Designing a minibinder for an archaeal zinc-ribbon domain-containing protein

A histidine on a helix beside an exposed β-strand edge is the landmark of this site on an archaeal zinc-ribbon domain-containing protein. Leucines and arginines supply much of the wider surface.

Target sequence: MRRPFKEDVRGSGMASRDPEGRPEIPEGLLATLIQELEGEDAPFVKHLDKELELKWLDEDESRLGFTRFELGHHELYRRRRLGAPPGPITIALNPILSDDGALFRHTLTHELLHAAGLLDHDGLHAEIVSRIAPAPKLRDSPVLMRLRERVLQELPEEQWICGKCGHTWERRRVTRPTRCPKCASRFEAK

Starting binder: MEFEIILKGYVLFPITAHEHIEDYKLSGDSSPEAKERVRKKMIEAAKKYGIPESYVEKIDIDN

All structures and binding effects described here are computed, and none has been tested by experiment.

The histidine is target His110, and binder Ile5 rests against it. The binder's opening strand pairs with the target's strand edge through the backbones of Met1, Phe3 and Ile5. Its first helix runs from target Leu64 toward target Arg173, and its third helix reaches target His106. Every mutation is in the binder, and each mutant is made from and compared with the current lead, initially the starting design.

1. Glu2→Lys, Ile15→Tyr and Tyr55→Phe give a mutant predicted to bind worse. In the lead, Glu2 forms salt bridges with target Arg63 and Arg68, Ile15 lies against target Arg148 and Val174, and Tyr55 hydrogen-bonds to target His106. The mutant cannot be placed reliably, so repulsion between lysine and the arginines is only a plausible cause.

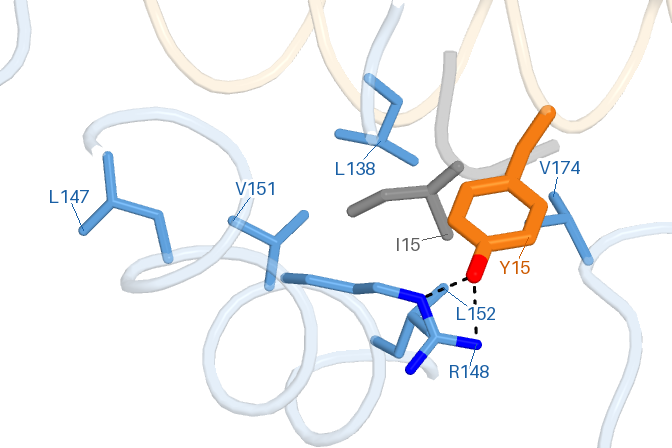
Ile15→Tyr, with the old side chain gray, the new one orange and target residues, including Arg148, Val151 and Val174, blue. In every panel, a dashed line is a polar contact in that particular model; the text counts only contacts that most of the models share.

2. With Glu2→His and Asp23→Ile, the design is expected to be a far weaker binder. Asp23, on the first helix, pairs with target Arg173 in the lead, so both mutations remove acids that face arginines. Lost charge pairing is a likely explanation, although the new binding geometry is uncertain.

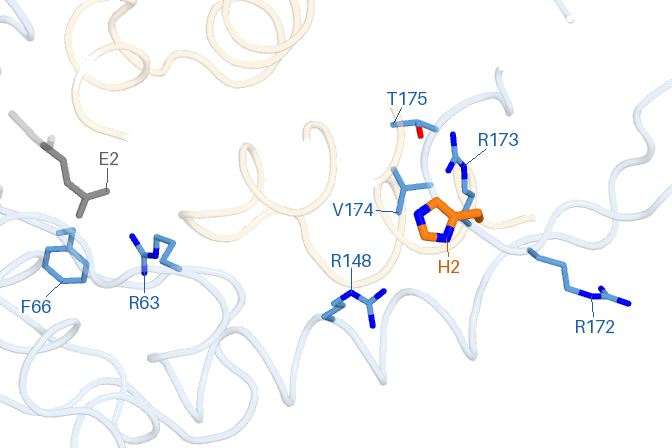
Glu2→His, overlaid on the lead's pose, with target Arg63 and Phe66.

3. Leu7→Phe with Glu22→Gly is far less likely to bind, by the model. At the start of the first helix, Leu7 fits among target Arg63, Leu64 and Leu147, while Glu22 has no lasting target contact. No dependable pose emerges. The ring may fit poorly, or glycine may destabilize the helix.

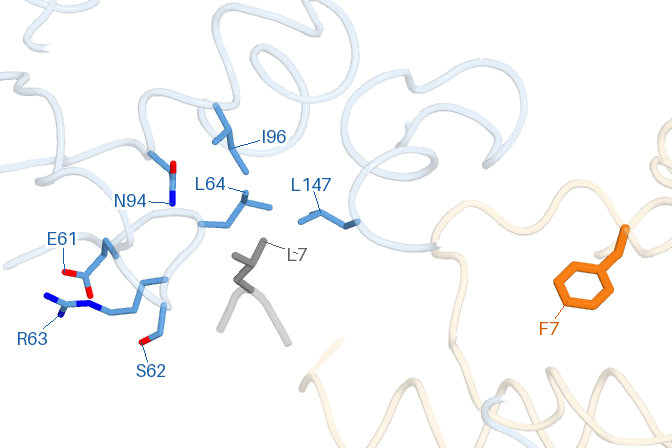
Leu7→Phe, overlaid on the lead's pose, near target Arg63, Leu64 and Leu147.

4. Glu4→Asp and Ile15→Pro are together expected to reduce affinity. On the strand, Asp4 keeps the salt bridge to target Arg63 but no longer reaches target Phe66. Pro15 gives up the contacts with target Arg148 and Val174, and the binder shifts. Proline lacks a backbone NH, so it may distort the middle of the helix.

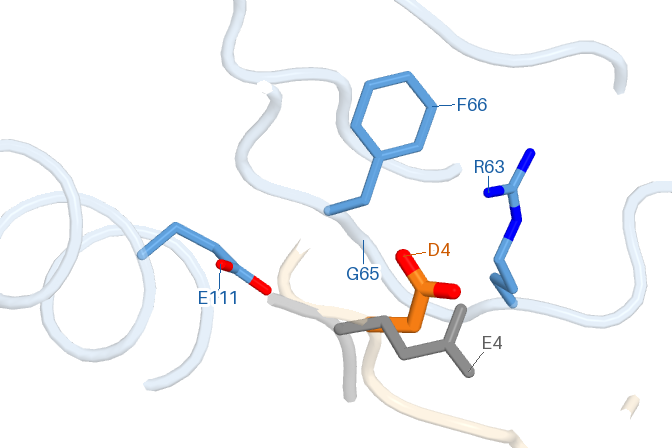
Glu4→Asp beside target Arg63 and Phe66.

5. Ile6→Asp and Lys58→His give a mutant predicted to bind far better. Strand position 6 only grazes the target with either residue. On the third helix, Lys58 merely brushes target Ser130, whereas His58 settles against target Ala126, Glu127 and Ser130. Nearby, Pro52 and Tyr55 gain contacts with target His121 and Ala126, respectively. The compact ring probably helps seat this helix, though Asp6 may contribute. Both mutations enter the current lead.

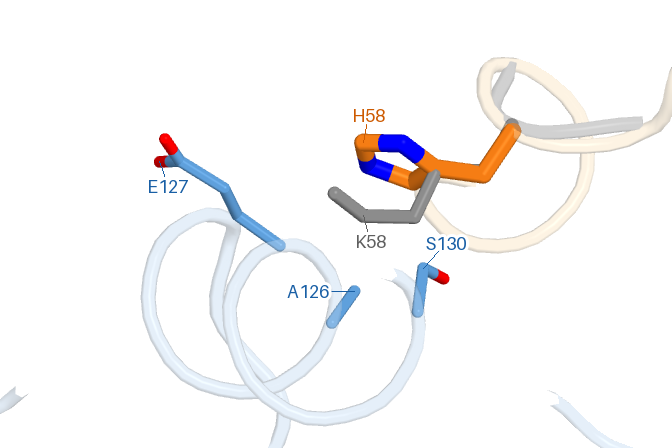
Lys58→His near target Ala126, Glu127 and Ser130, with the old binder overlaid on the new pose.

6. Glu4→Pro, Lys40→Gln and Tyr55→Phe are together expected to enhance affinity. Tyr55, which in this lead hydrogen-bonds to target His110, gives way to a ring lying against target His125, Ala126 and Val129. That largely nonpolar patch plausibly suits phenylalanine. Pro4 still touches target Arg63 but loses the salt bridge, and position 40, on the second helix, stays out of the interface. All three mutations are carried forward.

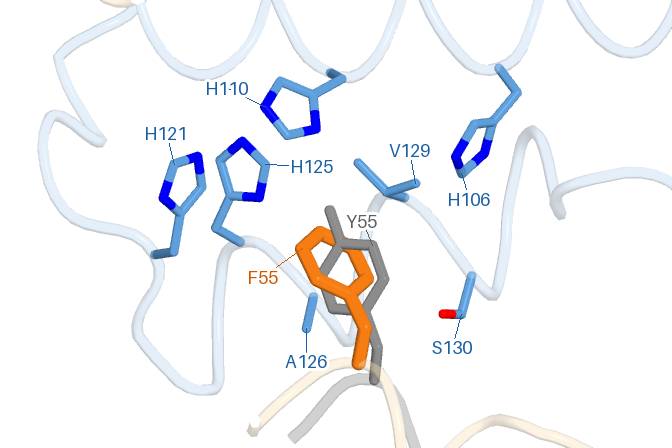
Tyr55→Phe among target His110, His125, Ala126 and Val129.

7. Phe55→Asp with His58→Lys is expected to be a much weaker binder. Asp55 leaves the patch around target Val129, and Lys58 only skims target Ser130. Trading both rings for charged side chains appears to loosen the third helix's hold.

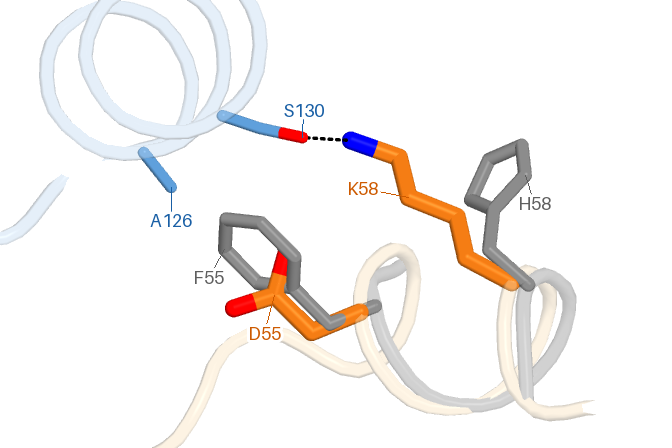
Phe55→Asp and His58→Lys near target Ala126 and Ser130, with the old binder overlaid on the new pose.

8. After Asp6→Ser and Leu7→Tyr, binding is less likely, by the model. Position 6 has little contact to lose. Tyr7, however, lacks leucine's backbone hydrogen bond to target Ser62 and its packing against target Arg63 and Leu64. Together with mutant 3, this suggests that an aromatic ring is too bulky here.

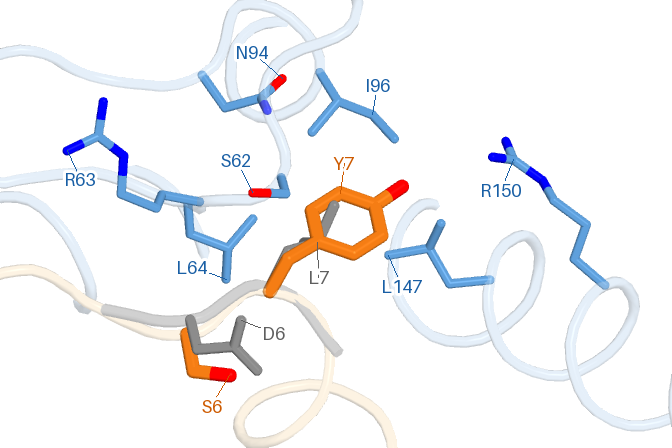
Leu7→Tyr and Asp6→Ser near target Ser62, Arg63 and Leu64.

9. The combination of His18→Asp, Leu26→Glu and Phe55→Tyr is predicted to bind worse. On the first helix, position 18 keeps target Leu138 but loses Arg139, and position 26 leaves target Arg179 and Ala184. Tyr55 slips off the target's Val129 patch. Each position loses packing, so any could be responsible.

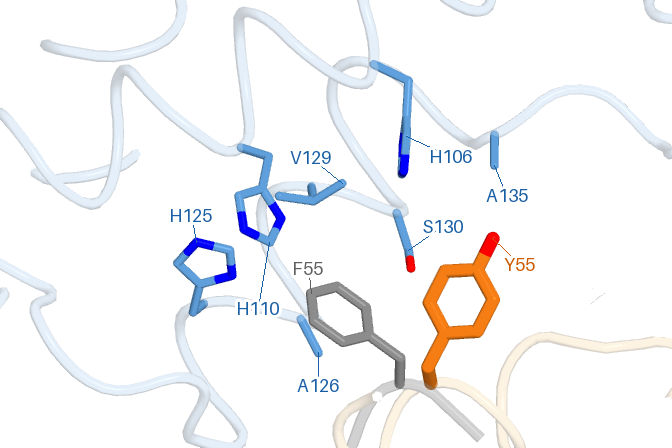
Phe55→Tyr with target His106, Ala126, Val129 and Ala135.

10. Pro4→Glu and Phe55→Val are expected to reduce affinity. Glu4 recovers its salt bridge to target Arg63, but the small Val55 scarcely reaches target Ala126, and binder Phe3 loses target Leu76. The restored charge pair apparently cannot make up for the lost packing.

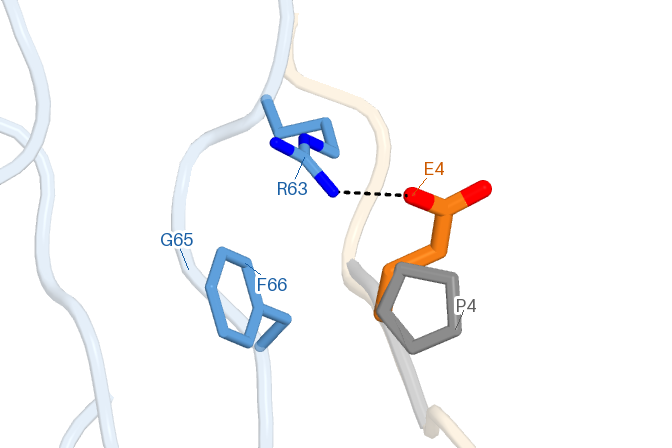
Pro4→Glu beside target Arg63 and Phe66.

11. A mutant carrying Pro4→Phe, Val11→Leu and Ser27→Glu is less likely to bind, by the model. Phe4 adds contact with target Phe66. On the first helix, Leu11 adds target Leu144, and Glu27 forms salt bridges with target Arg179 and Arg186. These gains do not explain the outcome. The cost may lie elsewhere, as Phe3 loses target Leu76 and Glu19 loses its salt bridge to target Arg173.

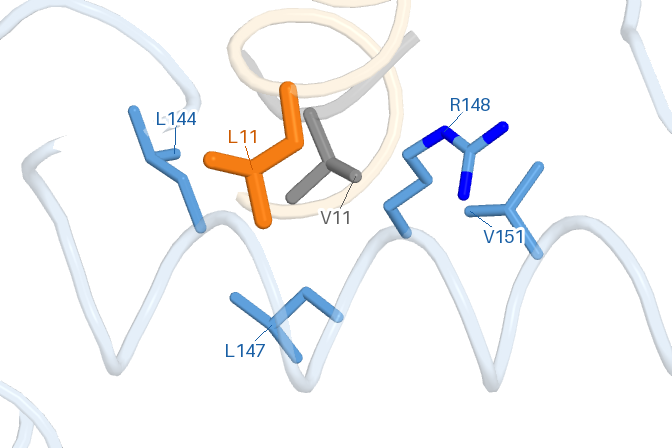
Val11→Leu near target Leu144, Leu147 and Val151.

12. With Asp6→Pro, Pro52→Ile and His58→Asn, predicted binding is far worse. Position 6 stays peripheral, and Ile52, in the loop before the third helix, adds target Ala126. Asn58 retains only a glancing contact with target Ser130, and the first helix loses contacts with target Leu138, Leu144 and Val151. Removal of the histidine ring is a reasonable suspect, as in mutant 7.

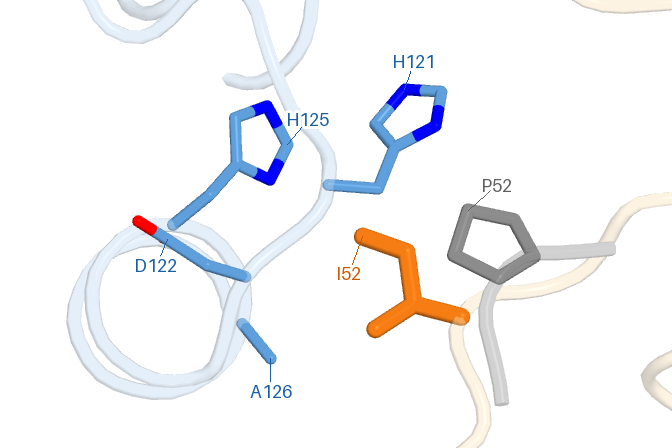
Pro52→Ile beside target His121 and Ala126.

13. Pro4→His, Ile5→Tyr and Pro52→Ile are expected to make a weaker binder. His4 gains target Phe66 and Ile52 gains target His125. Tyr5 preserves the strand pairing and still meets target His110, but loses isoleucine's packing against target Leu64 and Glu111. A branched aliphatic side chain may fill this space better than a long, flat one.

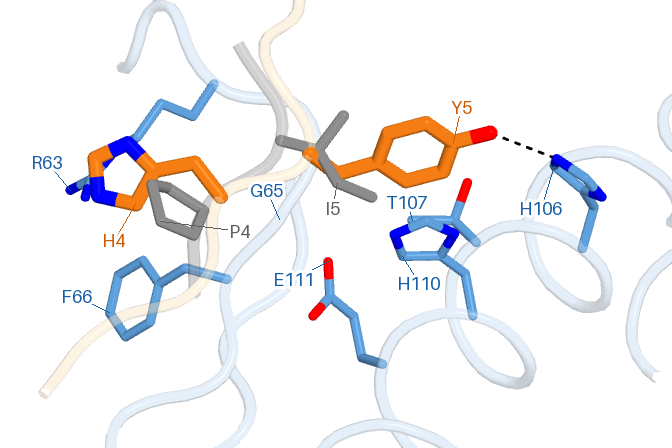
Ile5→Tyr and Pro4→His with target Arg63, Phe66, His110 and Glu111.

14. Tyr10→Asn plus Glu19→Phe is expected to reduce affinity sharply. In the lead's first helix, Tyr10 touches target Leu64 and hydrogen-bonds to target His106. Glu19 pairs with target Arg173 and hydrogen-bonds to the backbone of target Val174 and Thr175. The mutant has no trustworthy pose, but asparagine probably lacks the reach, and phenylalanine cannot replace those polar bonds.

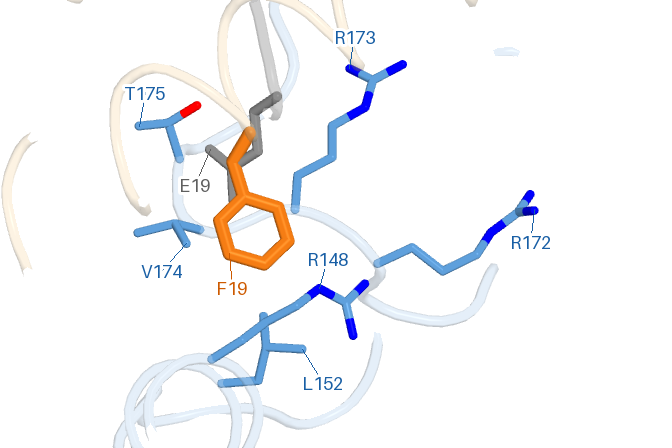
Glu19→Phe, overlaid on the lead's pose, near target Arg173, Val174 and Thr175.

15. By the model, Thr16→Ser, His20→Phe and His58→Asn make binding much less likely. In the first helix, Ser16 nearly loses target Thr175, while Phe20 keeps it. Asn58 hydrogen-bonds to target Ser130 but lacks histidine's packing against target Ala126 and Glu127. A hydrogen bond here seems a poor substitute for the ring.

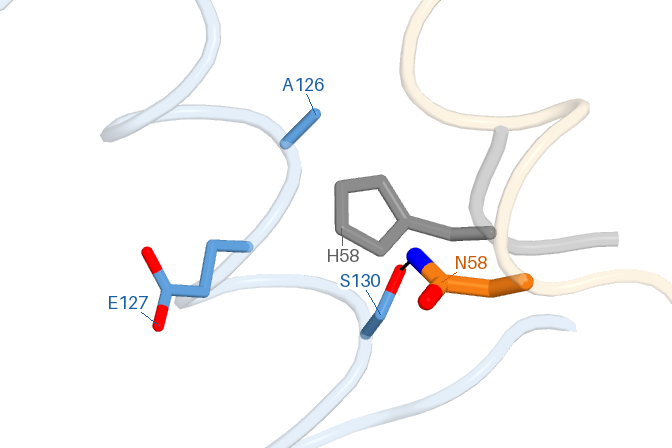
His58→Asn near target Ala126, Glu127 and Ser130.

16. Met1→Leu with Ile5→Trp is predicted to bind worse. Both positions keep their backbone pairing. Leu1 retains target Leu76 but loses His73 and Tyr77, which the longer methionine reaches. Trp5 gains target His106 and Thr107 and loses Glu111, while binder Phe3 and Pro4 shed contacts. Either shorter reach at the tip or crowding along the strand could account for the result.

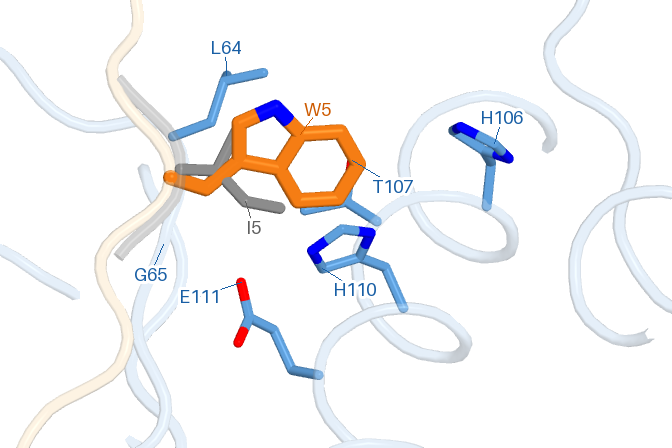
Ile5→Trp among target Leu64, His106, Thr107 and His110.

17. Val11→Leu, Pro14→Val and Leu26→Asp are expected to make a stronger binder. Leu11 keeps target Leu147 and adds target Phe5 and Val151. Position 14 moves from target Leu144 to Leu138, and Asp26 leaves the interface. Leu7 gains target Ile96, and Tyr10 gains target Leu103 and Leu144. Removing a proline may let the first helix settle onto this nonpolar surface, though no mutant tests that alone. All three mutations join the current lead.

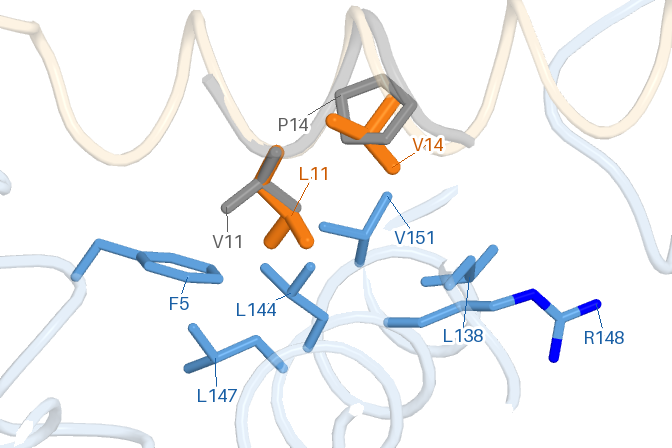
Val11→Leu and Pro14→Val with target Phe5, Leu138, Leu147 and Val151.

18. Asp6→His, Leu11→Ala and Asp26→Thr leave predicted binding about the same, and the lead stands. Position 6 remains marginal, and position 26 still has no stable contact. Ala11 keeps target Leu147 but loses target Phe5 and Val151. This tolerance hints that Val14 matters more than Leu11 in mutant 17.

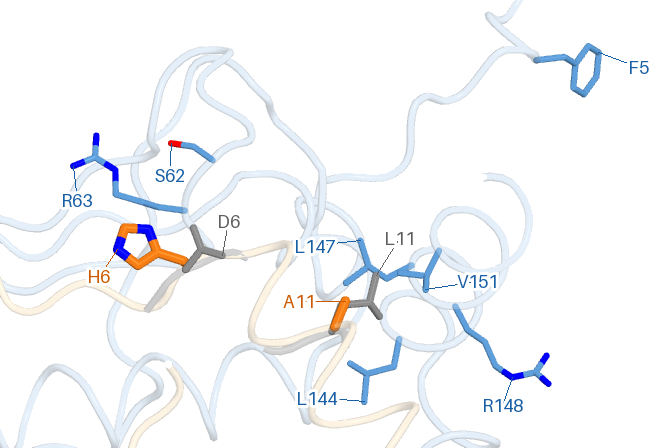
Leu11→Ala and Asp6→His with target Phe5, Ser62, Leu147 and Val151.

The best design overall is mutant 17, which has a confidently modelled interface and is predicted to bind far better than the start. It carries Glu4→Pro, Ile6→Asp, Val11→Leu, Pro14→Val, Leu26→Asp, Lys40→Gln, Tyr55→Phe and Lys58→His.

Final binder: MEFPIDLKGYLLFVITAHEHIEDYKDSGDSSPEAKERVRQKMIEAAKKYGIPESFVEHIDIDN

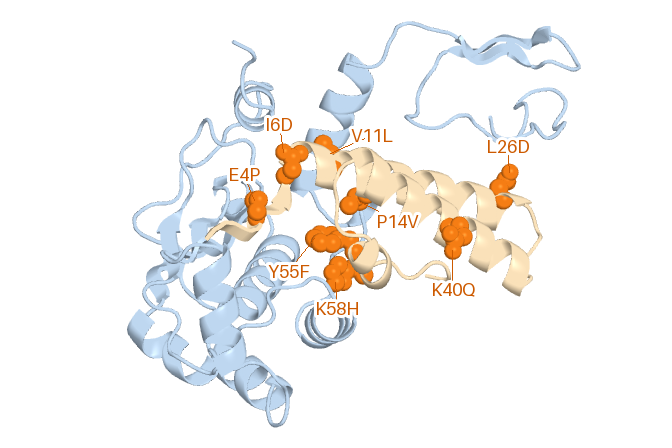
The final complex, with the target pale blue, the binder pale orange and side chains that differ from the start as orange spheres.

What this target wants must be inferred from mutations made in groups. The predictions favor a binder strand paired with the target's edge from Leu64 to Leu71, with a long Met1, an aromatic Phe3 and a branched Ile5 against target His110. They favor an acid at position 2, facing target Arg63 and Arg68, while position 4 can give up its charge for proline.

Along the first helix, the predictions favor Leu7, Tyr10, Val14 and Ile15 on the target's nonpolar surface, followed by the acids Glu19 and Asp23 at the target's Arg173 loop. On the third helix they favor the rings of Phe55 and His58, near target His110 and Ala126. Binder positions 6, 11 and 26 appear more forgiving.

The predictions argue against aromatic bulk at binder positions 5 and 7, proline or glycine within the first helix, removal of the acids at 2, 19 and 23, and replacement of the rings at 55 and 58. An added salt bridge or contact is worth judging by what happens to the rest of the interface.